How does a binder hold a patch of protein built largely from loops? This site on a bacterial MBL fold metallo-hydrolase mixes acidic side chains and glycine-rich backbone with a few nonpolar groups, and any polar atom buried there needs a partner to replace the water it loses.

Target sequence: MQPDSSQNSAGTPQRSEGGKPPRSILEEIFAFPPNRETLGGTAYFLVEPEGNILIDCPAWEESNQQFLQDWGGVRWLFITHRGGMSKVSEIQSALGCGVVTQEREAYLLPEATVTTFEREFSLSSNCLAIWTPGYSPGSSCLYYQSHGGVLFSGRHLLPSQQGEPTPIRMGKTFHWFRQLESLQALRDRFSPETLRYICPGASTGFLRGRGVIDQAYQRLSRLDLEALRRETALS

Starting nanobody: EVQLVESGGGLVQPGRSLTLSCAASGFTVDDYWMGWYRQAPGKQRELVAAILKSVTMYADSVKGRFTISRDNAKNSIYLQMNSLRPEDTALYYCAAKRGRSLSWYWGQGTQVTVSS

This is the structural model for those sequences.
Amino acid sequence: MQPDSSQNSAGTPQRSEGGKPPRSILEEIFAFPPNRETLGGTAYFLVEPEGNILIDCPAWEESNQQFLQDWGGVRWLFITHRGGMSKVSEIQSALGCGVVTQEREAYLLPEATVTTFEREFSLSSNCLAIWTPGYSPGSSCLYYQSHGGVLFSGRHLLPSQQGEPTPIRMGKTFHWFRQLESLQALRDRFSPETLRYICPGASTGFLRGRGVIDQAYQRLSRLDLEALRRETALS
Amino acid sequence: EVQLVESGGGLVQPGRSLTLSCAASGFTVDDYWMGWYRQAPGKQRELVAAILKSVTMYADSVKGRFTISRDNAKNSIYLQMNSLRPEDTALYYCAAKRGRSLSWYWGQGTQVTVSS
């Protein structure tokens, strides 16, 4: 009968955000174009046999919906923090997926069925959610144990203008010093052998086409926490 | 009805090769996660290799030795097992599921025995 996906392309005036397909950045890991509704956030899609994982919310348009269906659908929508939320209940209904977020973010999703966690949650044998508070009360990362270790950092860690991973103090940062404590906890937890990549949840244009931050642990280990404590918020 | 039929198991000496086949019916193999799991006596079933579209994945213990492949015309997947070791001895299962599913469909299994 009639294909329904072809009608979206005729009605979209801004094709730079809705016209680009997701990009493969590490074989089974795809990055969506930045989403205006999450203030330029980058969502990710991780294709894995224990259940495909959508990380934060892409623009909810037909081409992105079709992409997710073409890859067999989504088992889990993982929300790194409140800034990654857009149309969560609609996405859940359309995909039939579970939604995971840290318990201190969950009150913002009254219309979704949410699985919450306090400190950690295993989405699969290879995917661990880790609470990293600071940017928001429930800000969290997802750790994927493959490729030498991949951390989906949400806005806990973002690329600087030079592409270096770092916490960035924003006017809306919930608790800067807790964000720095969360960074130190990650540095204590990982090593060069267990954390190779960071997939940040925003500002991915600063990656200048690379799509991911390599040598992640080494770059994080060089950050000067005392200097960071003295930084003022960006406006 | 979904059916998965494995074949190609047997007794082989260490260092040799074996090819497992899985014929699928009731669905198109390209649209599903297709995989091989194995279960040694007294152990849990573990993933060996999986394929969905262009993405392949392997257990660390078999990387470089085993290759999963798909033939859409025959609606089948294969597992090429090279440099076999006694530790690879197990009942090998073909499995299928959609990416959003919690449950796999399973074949009946084919025995691979690598005797030293």

Numbering runs sequentially along each chain and follows no antibody scheme. All structures and binding effects here are computed, not measured. Each round makes a swap in the reference, the best binder so far, beginning with the starting nanobody.

## Round 1: Trp33Lys

The Trp33Lys variant is predicted to bind the target far worse. In CDR1, Trp33 lies against target Val47, Glu48 and Pro49 and hydrogen-bonds to Asn52 and the Glu48 backbone. With lysine, no reliable bound arrangement emerges. A flexible chain probably cannot replace the broad ring, even with a charge that complements the site.

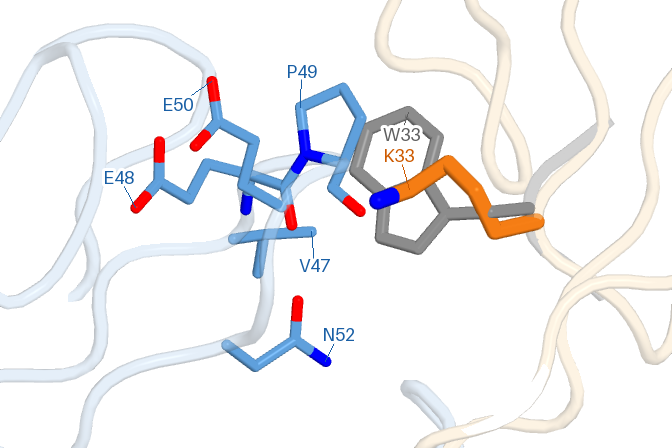
Trp33Lys overlaid on the reference pose, with the old side chain gray, the new one orange, and target Val47, Glu48, Pro49 and Asn52 blue. In every panel, a dashed line is a polar contact in that particular model; the text follows the consensus of the predictions, so the two can differ.

## Round 2: Arg100Glu

The binder receives Arg100Glu, and predicted binding improves. Either residue at this CDR3 position makes a backbone-to-backbone hydrogen bond with target Gly72 and rests on Gly73 and Val74. What changes is binder Arg98, which now hydrogen-bonds to target Gln69 and touches Gly72. Reversing a nearby positive charge may help Arg98 settle there. This variant becomes the reference.

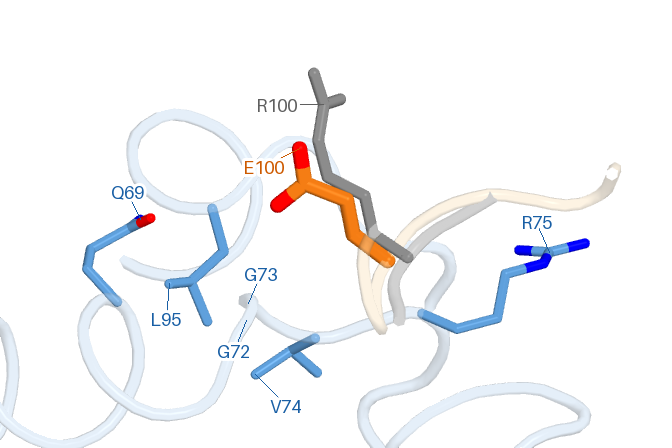
Arg100Glu with target Gln69, Gly72, Gly73, Val74 and Arg75.

## Round 3: Trp33Met

In the Trp33Met variant, the binder's modelled hold is much weaker. The complex can no longer be placed with confidence. Methionine is nonpolar, but it likely lacks the flat face needed to cover target Val47 through Pro49, and its side chain cannot donate a hydrogen bond.

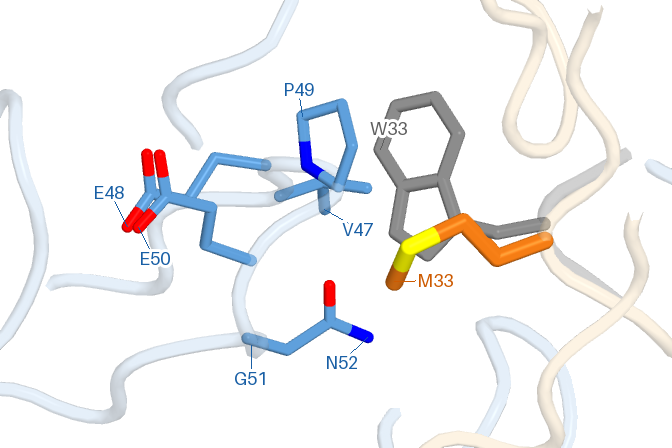
Trp33Met on the reference pose, beside target Val47 through Asn52.

## Round 4: Arg98Trp

The computed grip of the Arg98Trp variant loosens sharply. Arginine reaches from CDR3 to target Gln69 and Gly72, whereas tryptophan finds no lasting contact. The binder shifts: its Trp33 loses the bond to target Asn52, and its Leu52 and Met57 leave target Val47 and Glu28, respectively. The rigid ring seems a poor substitute for a long, flexible donor.

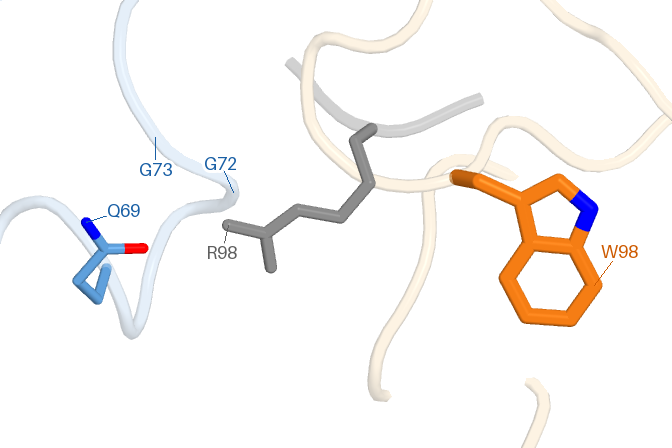
Arg98Trp with target Gln69, Gly72 and Gly73.

## Round 5: Trp33Asp

The Trp33Asp variant is expected to bind far worse. Tryptophan's packing and hydrogen bonds give way to an uncertain pose. Aspartate is short and would bring negative charge near target Glu48, but since positive and neutral replacements also fare badly, loss of the indole ring is the likelier common cause.

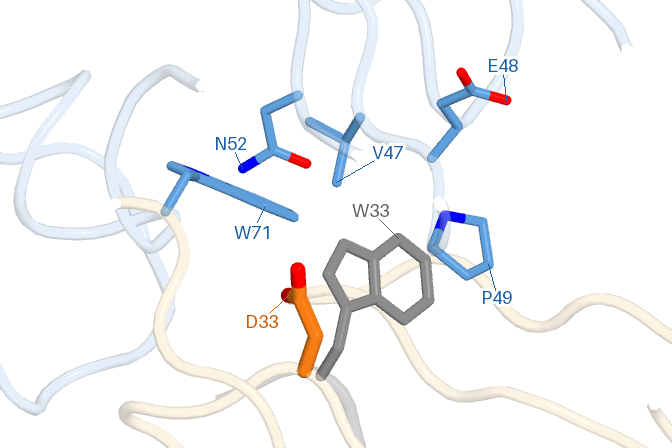
Trp33Asp on the reference pose, with target Val47, Glu48, Pro49 and Asn52.

## Round 6: Lys53Leu

With Lys53Leu, the predicted outcome is a steep decline. Lys53 in CDR2 hydrogen-bonds to the backbone of target Asp70 and lies along Asp70 and Trp71, both helical residues. Leucine yields no dependable pose, perhaps because it lacks lysine's reach and charged amine.

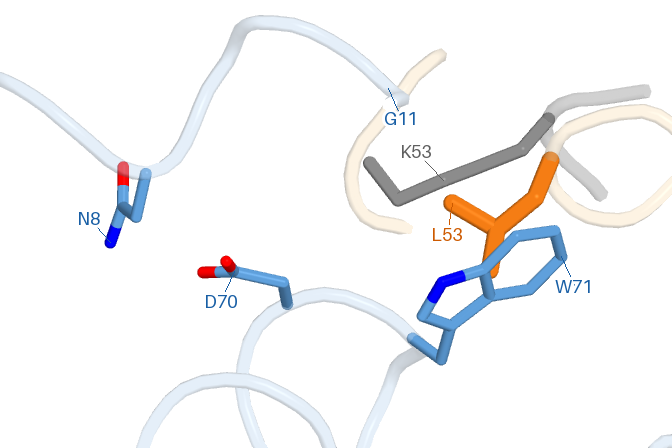
Lys53Leu on the reference pose, near target Asp70 and Trp71.

## Round 7: Asp31Ser

In the Asp31Ser variant, the binder's predicted hold is stronger. Asp31 in CDR1 only grazes target Asp70 and Gly72, and serine adds just a faint touch on Trp71. Such light contacts explain little, though removing a negative charge near Asp70 may ease repulsion. Ser31 joins Glu100 in the reference.

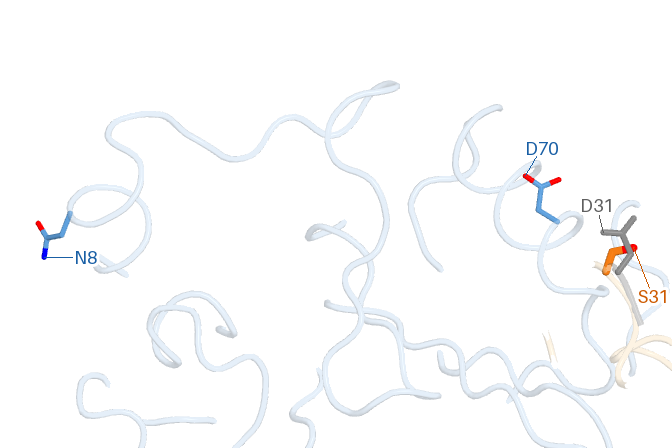
Asp31Ser with target Asn8 and Asp70.

## Round 8: Gly99Tyr

The modelled grip of the Gly99Tyr variant loosens greatly. The backbone of Gly99, in CDR3, hydrogen-bonds to the backbones of target Asn52 and Gly72. With tyrosine, the binder finds no convincing position. So close an approach of main chains probably leaves no room for a ring.

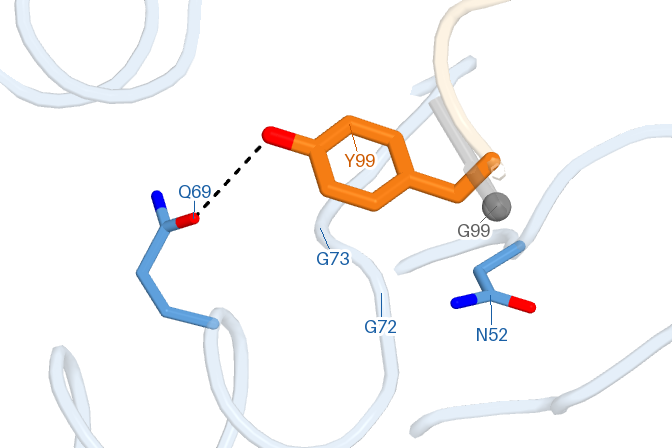
Gly99Tyr with target Asn52, Gln69, Gly72 and Gly73.

## Round 9: Leu52Tyr

The Leu52Tyr variant is predicted to bind much worse. Leu52 in CDR2 sits against target Val47 and Trp71, while tyrosine keeps only Trp71. The pose moves, binder Trp33 loses its hydrogen bonds, and binder Lys53 stops packing against target Asp70. The larger side chain appears to push its neighbours out of place.

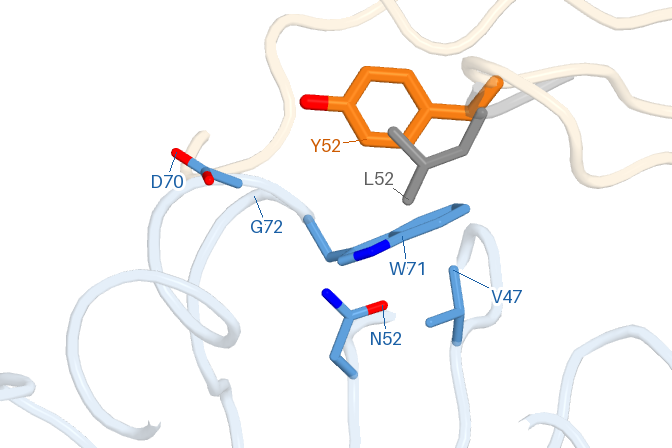
Leu52Tyr with target Val47, Asn52, Asp70 and Trp71.

## Round 10: Glu100Arg

The swap is Glu100Arg, and computed binding declines. Contacts with target Gly72 through Val74 persist, but binder Arg98 loses its hydrogen bonds to target Gln69, and binder Val55 leaves target Val47. This mirrors round 2 and again suggests that the charge here acts indirectly.

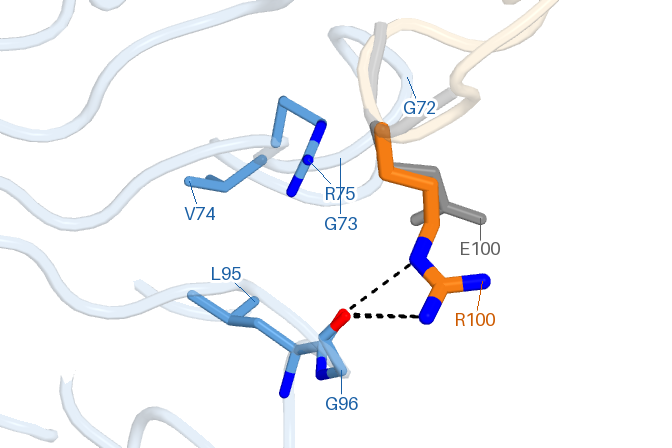
Glu100Arg with target Gly72 through Arg75.

## Round 11: Lys97Asn

In the Lys97Asn variant, the expected hold is weaker. Lys97 in CDR3 hydrogen-bonds to the backbone of target Pro49 and leans on Glu50. Asparagine merely brushes Pro49, presumably being too short. Binder Gly99 gains a backbone bond to target Arg75, while binder Val55 loses target Val47.

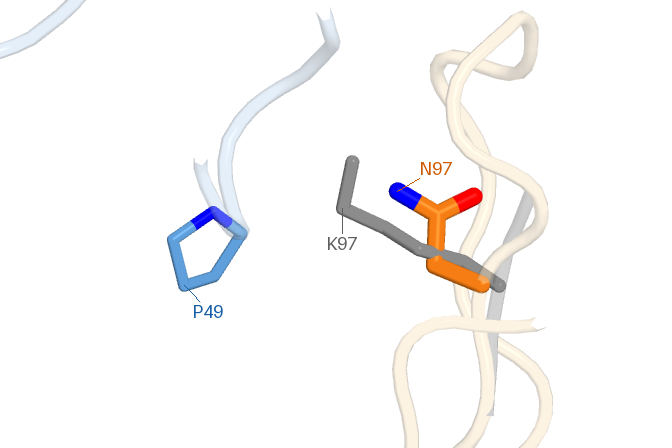
Lys97Asn near target Pro49, with the old binder laid onto the new pose.

## Round 12: Asp30Ser

The predicted grip of the Asp30Ser variant neither tightens nor loosens appreciably. Neither residue at this CDR1 position steadily touches the target. Binder Lys53 and Arg98 lose bonds to the target backbone, and binder Val55 loses target Val47, at no evident cost. The reference keeps Asp30.

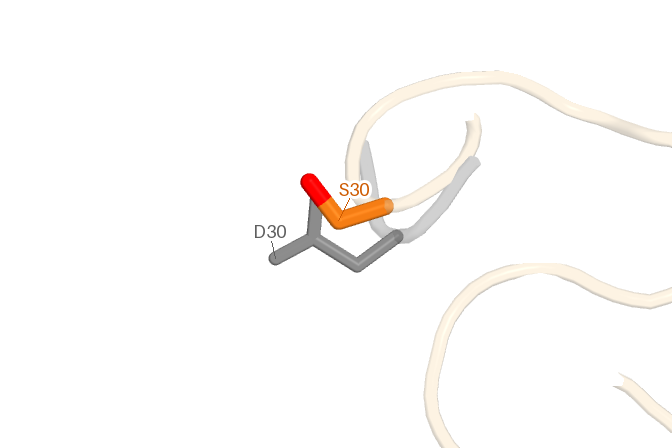
Asp30Ser, with no target residue close enough to draw.

## Round 13: Val55Tyr

The Val55Tyr variant is computed to bind far worse. Val55 in CDR2 nestles against target Glu28, Val47 and Trp71. Tyrosine meets Glu27 and Glu28 instead, probably being too bulky for the nonpolar spot. Binder Lys53 loses its bond to target Asp70, and binder Met57 leaves target Glu28 and Glu48. A new backbone bond from binder Gly99 to target Arg75 does not compensate.

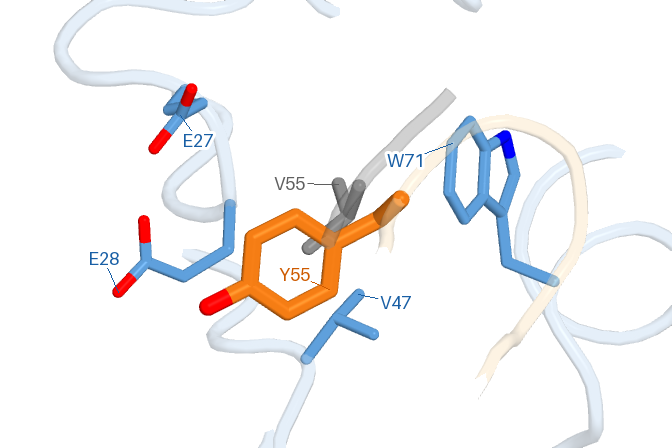
Val55Tyr with target Glu27, Glu28, Val47 and Trp71.

## Round 14: Lys53Met

The binder takes Lys53Met, and predicted binding falls steeply. Lysine's contacts with target Asp70 and Trp71 give way to an unresolved pose. Methionine approximates lysine's unbranched shape yet fares as leucine does, which points to the missing amine.

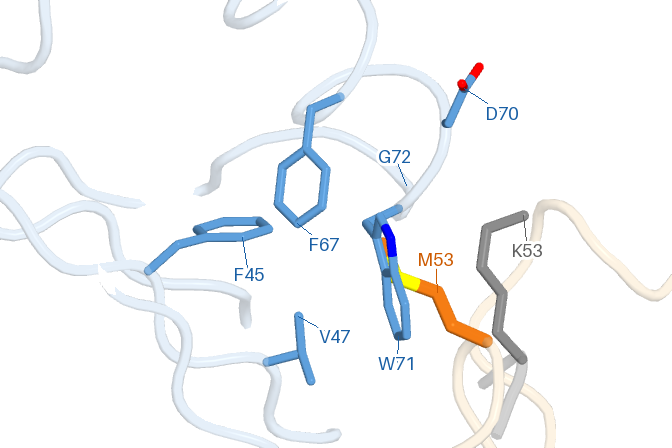
Lys53Met on the reference pose, with target Val47, Asp70, Trp71 and Gly72.

## What the target wants

The best design in the series carries Asp31Ser + Arg100Glu. Its interface is modelled with confidence, and it is predicted to bind far better than the start.

Final sequence: EVQLVESGGGLVQPGRSLTLSCAASGFTVDSYWMGWYRQAPGKQRELVAAILKSVTMYADSVKGRFTISRDNAKNSIYLQMNSLRPEDTALYYCAAKRGESLSWYWGQGTQVTVSS

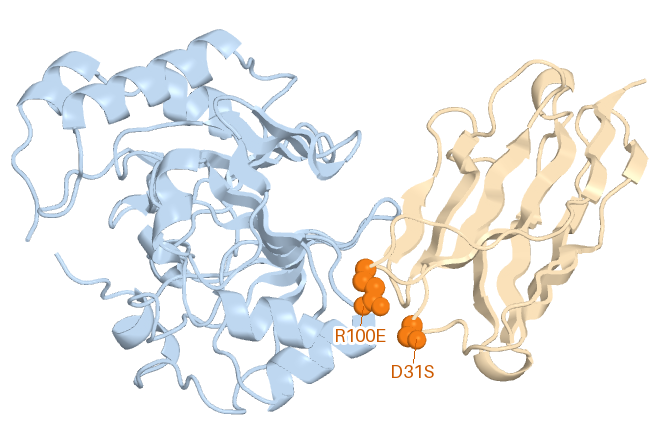
The final complex, with the target pale blue, the binder pale orange, and the Asp31Ser + Arg100Glu side chains as orange spheres.

The predictions favor tryptophan at binder position 33, combining a flat face with hydrogen bonding to the target loop around Pro49. They favor aliphatic Leu52 and Val55 against target Val47 and Trp71, and glycine at binder position 99, where the backbones pair. Long, positive donors suit binder positions 53, 97 and 98, reaching target Asp70, Pro49 and Gln69, respectively.

Charge preferences are local: serine ranks above aspartate at binder position 31, yet glutamate ranks above arginine at 100, despite the site's acidity. The predictions argue against bulky aromatics at binder positions 52, 55, 98 and 99, against neutralizing Lys53 or Lys97, and against giving up the ring of Trp33.